Interviewer: The target is a carrier domain-containing protein from Tsuneonella.

Target sequence: MLESVGLGGDGDEAIAIENAFARFGVDVPIEDAPKWVTVGDVWSSLCRIVPRAPDQPDAFLRFCTALACESSVDPRLVDQDSRLLV

Starting antibody, heavy and light chains, each numbered sequentially: VH: QVQLVESGGGVVQPGRSLRLSCASSGFNFKYGTMHWVRQPPGKGLEWVAFIRIDRNEKYYSDSVKGRFTISRDNSKNTVYLQMNSLRAEDTALYYCARLPLPLTLPGAKAYWGQGTLVTVSS VL: EIVLTQSPSSLSASVQDRVTITCRASQVIDNSLAWFQQKPGKAPKLLIYAADNLQSGVPSRFRGSGSGTDFTLTISSLQPEDFATYYCQQPYDYIRTFGGGTKVDIK

Designer: All structures and binding outcomes here are computed predictions, not measurements.

Interviewer: The first trial changes L to I at position 105, in the heavy chain's CDR-H3. What happens?

Designer: Computed binding goes up, and this becomes the working design. Heavy L105 lies against the target's E13, I17, A33, W36, L84 and L85, and isoleucine keeps all but I17. Contacts alone don't explain the gain, though branching nearer the backbone may suit this largely hydrophobic patch.

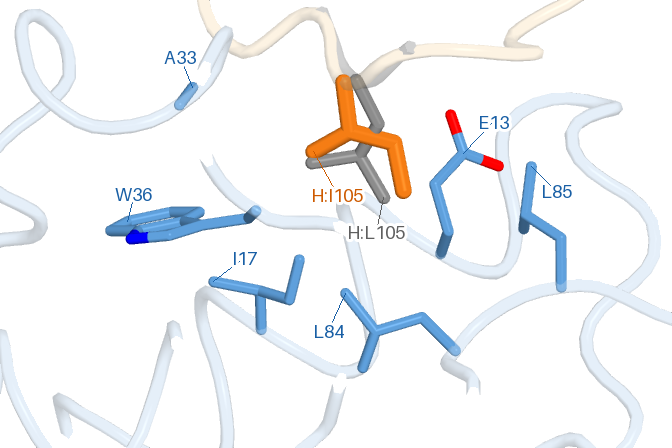
Heavy L to I at position 105, old side chain gray and new orange, with target residues including W36, L84 and L85 in blue. Dashes in these pictures mark polar contacts in a single prediction; the text goes by what most predictions agree on, which may be fewer bonds.

Interviewer: What about heavy Y to V at position 31, with heavy G to E at position 107?

Designer: The pair underperforms in silico. Valine, in CDR-H1, touches target D12 and I15 but loses tyrosine's contact with E70 and the backbone hydrogen bond to D12. Heavy E107 only grazes target L85 and adds negative charge near an acidic surface. Either could be responsible.

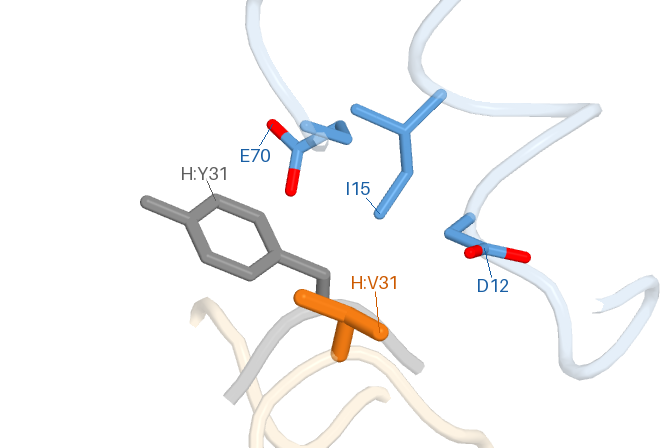
Heavy Y to V at position 31, with target D12, I15 and E70.

Interviewer: And heavy R to K at position 98, with heavy I to Y at position 105?

Designer: That is expected to be a much weaker binder. Heavy R98 hydrogen-bonds to the backbone of target D10, while I105 sits against W36 and its neighbours. The variant has no reliable placement, so I can only suggest that lysine replaces arginine poorly or tyrosine is too bulky.

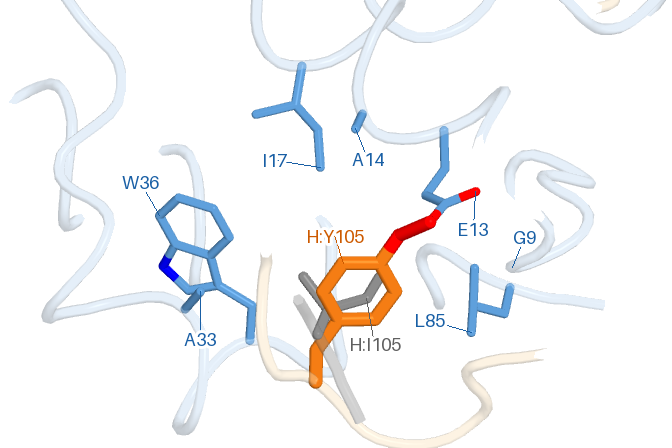
Heavy I to Y at position 105, with target residues including E13, W36 and L85.

Interviewer: In the light chain, what does D to S at position 30 do?

Designer: Computed binding is essentially unchanged, so the working design stays. Light D30, in CDR-L1, has no lasting contact with the target, and serine merely brushes target E31. Removing this negative charge seems to matter little by itself.

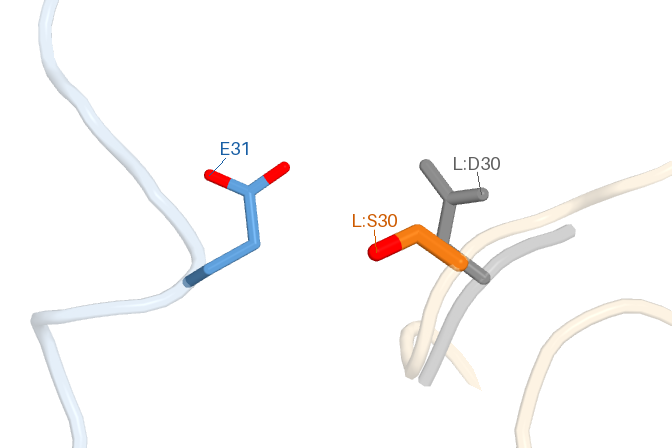
Light D to S at position 30, beside target E31.

Interviewer: Suppose light D to S at position 30 comes with heavy L to F at position 103?

Designer: This combination is predicted to bind more tightly, and both mutations enter the working design. Phenylalanine keeps leucine's contacts with target A14, I17, V28, A33 and W36 and adds E18 and I30, apparently filling the hydrophobic pocket better. Since serine alone was neutral, the ring probably drives the gain, although light S30 now hydrogen-bonds to target E31 and may contribute.

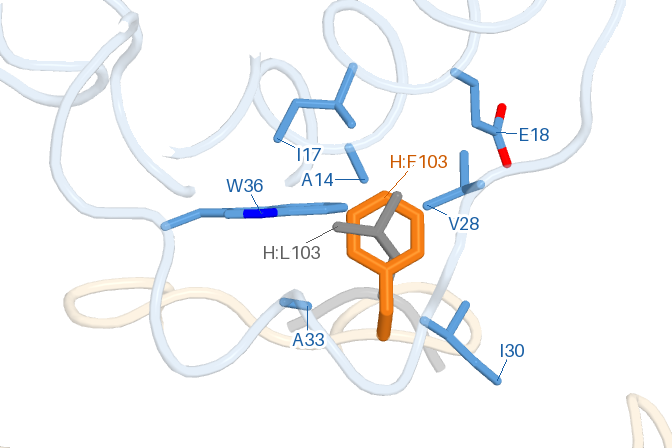
Heavy L to F at position 103, among target residues including I17, V28, I30 and W36.

Interviewer: Next come heavy F to Y at position 103 and heavy K to E at position 109.

Designer: Computed binding goes down sharply. Tyrosine hydrogen-bonds to the backbone of target A14 but loses W36 and E18. Heavy E109 keeps the backbone pairing with target G9 but lacks lysine's bond to G8, and heavy Y111 loses its bond to target D10. A hydroxyl in a greasy pocket and a charge reversal near acidic residues are both plausible costs.

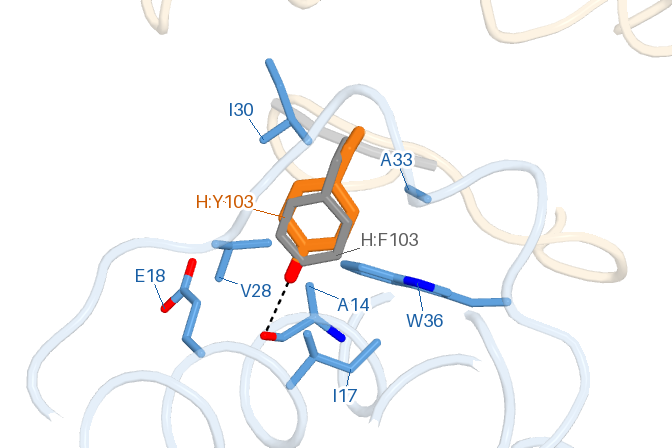
Heavy F to Y at position 103, with target residues including A14, E18 and W36.

Interviewer: How about heavy R to S at position 98 and heavy L to I at position 101?

Designer: The variant is predicted to bind more weakly. Locally little changes: serine still bonds to the backbone of target D10, and isoleucine still touches A14. Elsewhere, despite some new contacts, heavy Y31 loses its hydrogen bond to target E70, heavy D54 leaves I15, and heavy R55 loses its salt bridge with E18. The cost may be indirect.

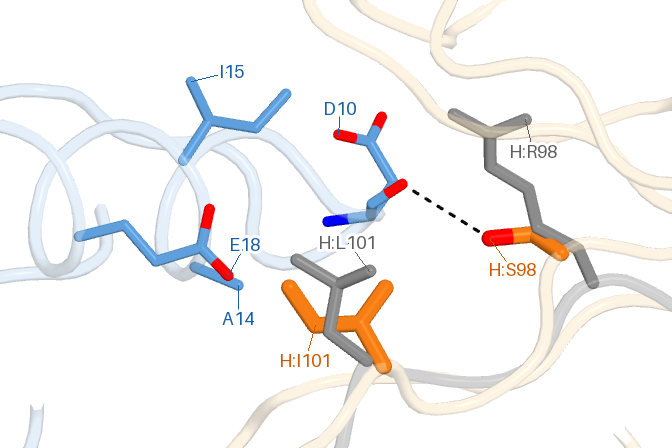
Heavy R to S at position 98 and L to I at position 101, with target D10, A14, I15 and E18.

Interviewer: What follows from heavy G to E at position 32, with heavy P to A at position 106?

Designer: It underperforms badly in silico, with no dependable binding arrangement. Heavy G32 lightly touches target G11 and I15, where glutamate may lack room. Heavy P106 rests on target P34 and V37, and alanine would relax its constraint on the loop. Their effects can't be separated.

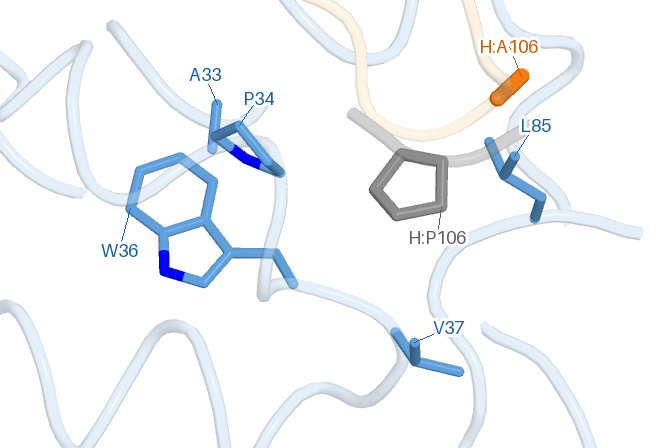
Heavy P to A at position 106, near target P34, W36 and V37.

Interviewer: And heavy F to H at position 103, plus heavy P to L at position 106?

Designer: Computed binding goes down steeply, and the predicted placement is uncertain. Histidine is more polar than phenylalanine and may suit the pocket around target I17, V28 and W36 poorly. Leucine is hydrophobic but lacks the proline ring that meets target P34 and V37.

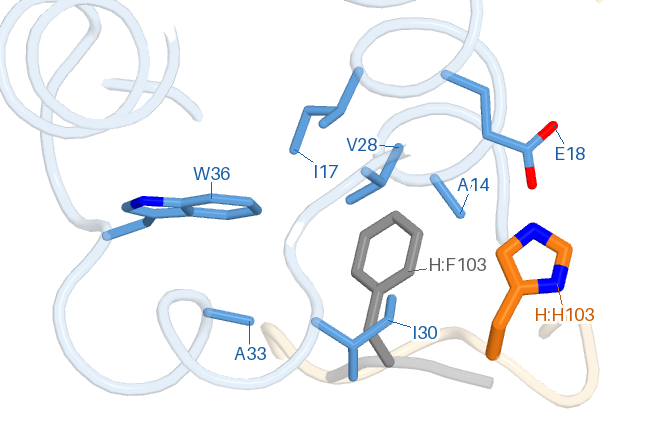
Heavy F to H at position 103, with target residues including I17, V28 and W36.

Interviewer: What does light N to T at position 53 do in CDR-L2?

Designer: It is expected to be a weaker binder. Asparagine lies against target P34, which the shorter, branched threonine hardly reaches. Some contacts appear elsewhere, but the salt bridge from heavy R55 to target E18 disappears, so the effect may spread beyond this position.

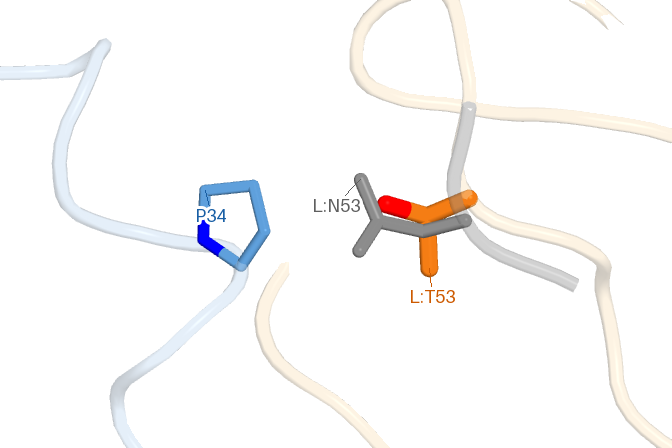
Light N to T at position 53, beside target P34.

Interviewer: Now take heavy D to R at position 54, with light P to N at position 91.

Designer: Together they are predicted to bind far more weakly. Heavy position 54, in CDR-H2, trades target I15 for E70 without forming a salt bridge. Heavy F27 loses target D10, and heavy Y31 loses D12 and I15. Light position 91 makes no stable target contact either way, though its proline may shape CDR-L3. Adding positive charge evidently doesn't guarantee a gain.

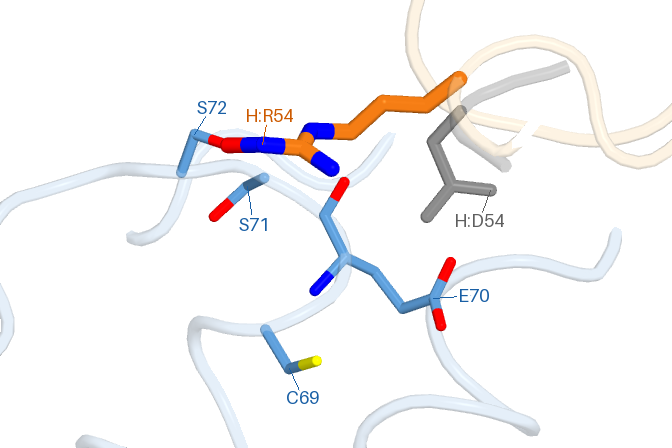
Heavy D to R at position 54, with the old binder laid onto the new pose, near target C69, E70, S71 and S72.

Interviewer: What about heavy R to F at position 52?

Designer: Computed binding goes down a long way. The salt bridge with target E18 is gone, and phenylalanine only skims I15. The binder also shifts, and heavy Y31 loses target I15. That suggests the rigid ring is poorly accommodated.

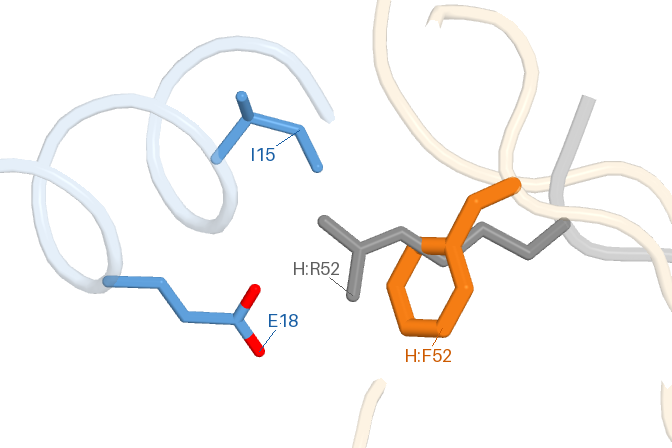
Heavy R to F at position 52, with target I15 and E18.

Interviewer: And light N to L at position 31?

Designer: This one underperforms in silico. Both side chains make only glancing contact with target E31, which explains little. Heavy R98 gains a salt bridge with target D10, but heavy R55 loses its bridge with E18, heavy D54 loses I15, and heavy K109 loses its bond to G8. Those distant changes may account for it.

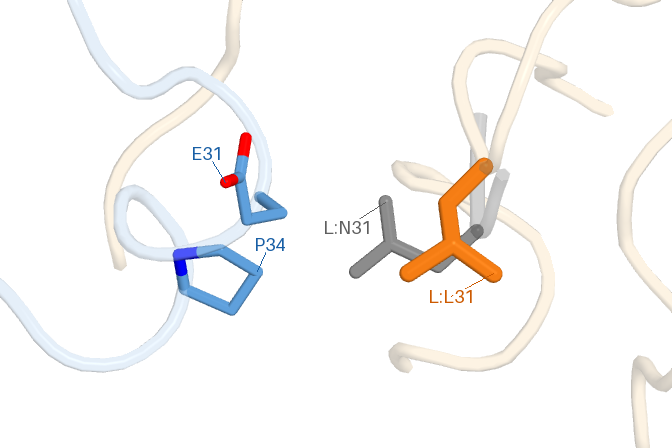
Light N to L at position 31, near target E31 and P34.

Interviewer: What happens with heavy R to A at position 52?

Designer: Computed binding stays about level, and the mutation isn't kept. Alanine gives up the salt bridge with target E18 and makes no persistent contact. That bridge therefore looks dispensable, perhaps because heavy R55 also pairs with E18. Phenylalanine's penalty more likely came from its shape than from the lost charge.

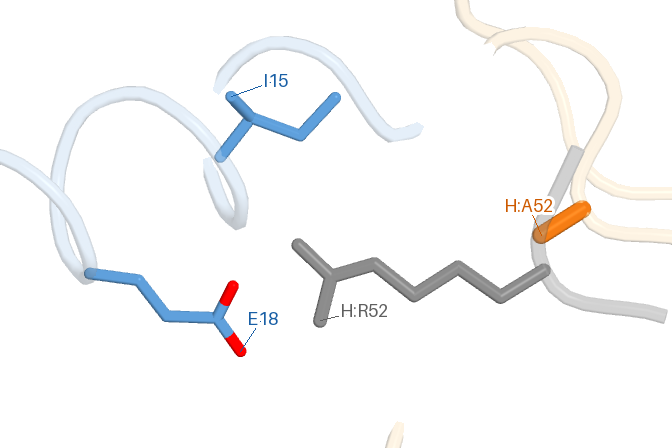
Heavy R to A at position 52, with target I15 and E18.

Interviewer: How does heavy G to D at position 32 fare with heavy P to V at position 106?

Designer: It is expected to be a far weaker binder, with no trustworthy pose. Aspartate may crowd target G11 and I15, and valine may not reproduce proline's fit against P34 and V37. Neither heavy position has been changed alone, so the blame remains unassigned.

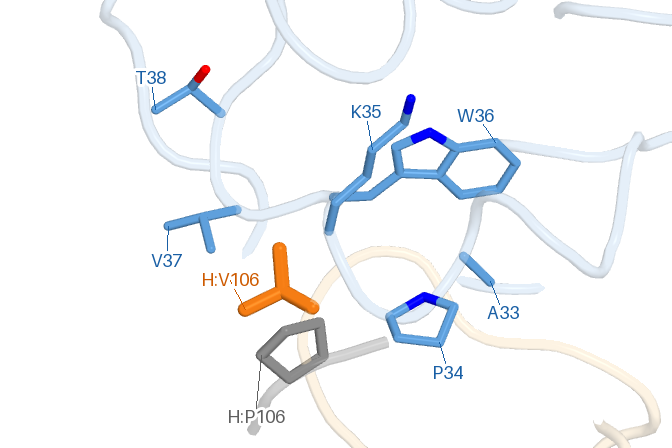
Heavy P to V at position 106, with the variant laid onto the earlier design's pose, near target P34, W36 and V37.

Interviewer: What about heavy Y to K at position 31, with heavy A to S at position 108?

Designer: The pair outperforms by a wide margin in silico and joins the working design. Lysine keeps tyrosine's contacts with target D12, I15 and E70, forms a salt bridge with E70, and hydrogen-bonds to its backbone. A backbone bond to D12 also appears. Serine hydrogen-bonds to target E13, which alanine scarcely touched, while heavy F103 loses contact with E18. Both mutations offer donors to acidic residues, and either or both may supply the gain.

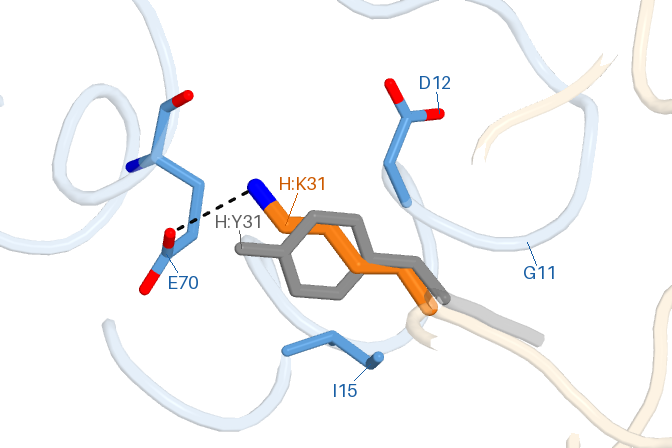
Heavy Y to K at position 31, with target G11, D12, I15 and E70.

Interviewer: And heavy R to F at position 55, with heavy F to Y at position 103?

Designer: That is predicted to bind much more weakly. Heavy position 55 exchanges its salt bridge with target E18 for contact with I15. Tyrosine hydrogen-bonds to E18 but loses I17 and W36, and heavy I105 also loses I17. Both variants with this tyrosine lose W36, which casts suspicion on the hydroxyl, although each carries another mutation.

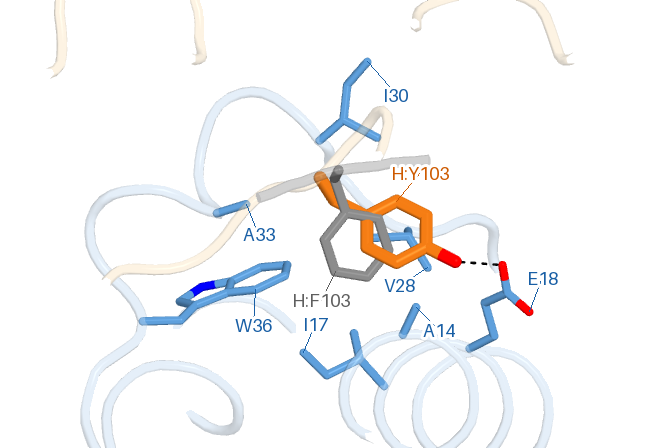
Heavy F to Y at position 103, with target residues including I17, E18 and W36.

Interviewer: Which design is best overall?

Designer: The one carrying heavy K31, F103, I105 and S108 with light S30. It is predicted to bind far more tightly than the start, with a confidently modelled interface.

Its sequence: VH: QVQLVESGGGVVQPGRSLRLSCASSGFNFKKGTMHWVRQPPGKGLEWVAFIRIDRNEKYYSDSVKGRFTISRDNSKNTVYLQMNSLRAEDTALYYCARLPLPFTIPGSKAYWGQGTLVTVSS VL: EIVLTQSPSSLSASVQDRVTITCRASQVISNSLAWFQQKPGKAPKLLIYAADNLQSGVPSRFRGSGSGTDFTLTISSLQPEDFATYYCQQPYDYIRTFGGGTKVDIK

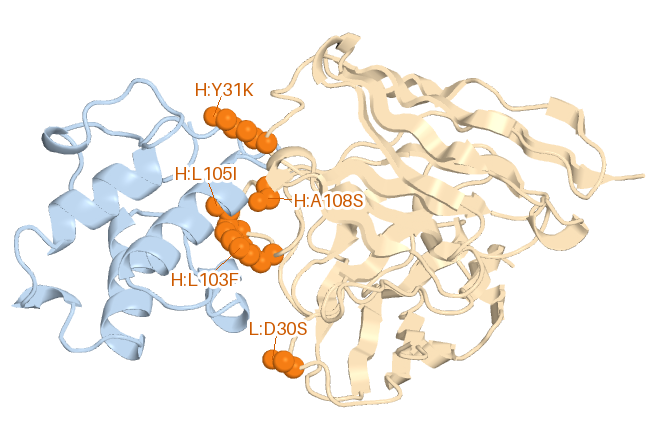
The whole final complex, target pale blue and binder pale orange, with side chains that differ from the start as orange spheres.

Interviewer: What does this target want from a binder?

Designer: The predictions favor a hydrophobic CDR-H3 tip: heavy F103 against target I17, V28, I30 and W36, heavy I105 against W36, L84 and L85, and heavy P106 on P34 and V37, with light N53 also meeting P34.

Around it, they favor well-placed positive charges and hydrogen-bond donors: heavy K31 for target E70, heavy S108 for E13, heavy R55 for E18, and heavy R98, K109 and Y111 along target G8 to D10.

They disfavor phenylalanine at heavy 52, threonine at light 53 and leucine at light 31. On evidence from paired mutations only, they also argue against polar rings at heavy 103, replacing heavy P106, and acidic side chains at heavy 32, 107 or 109.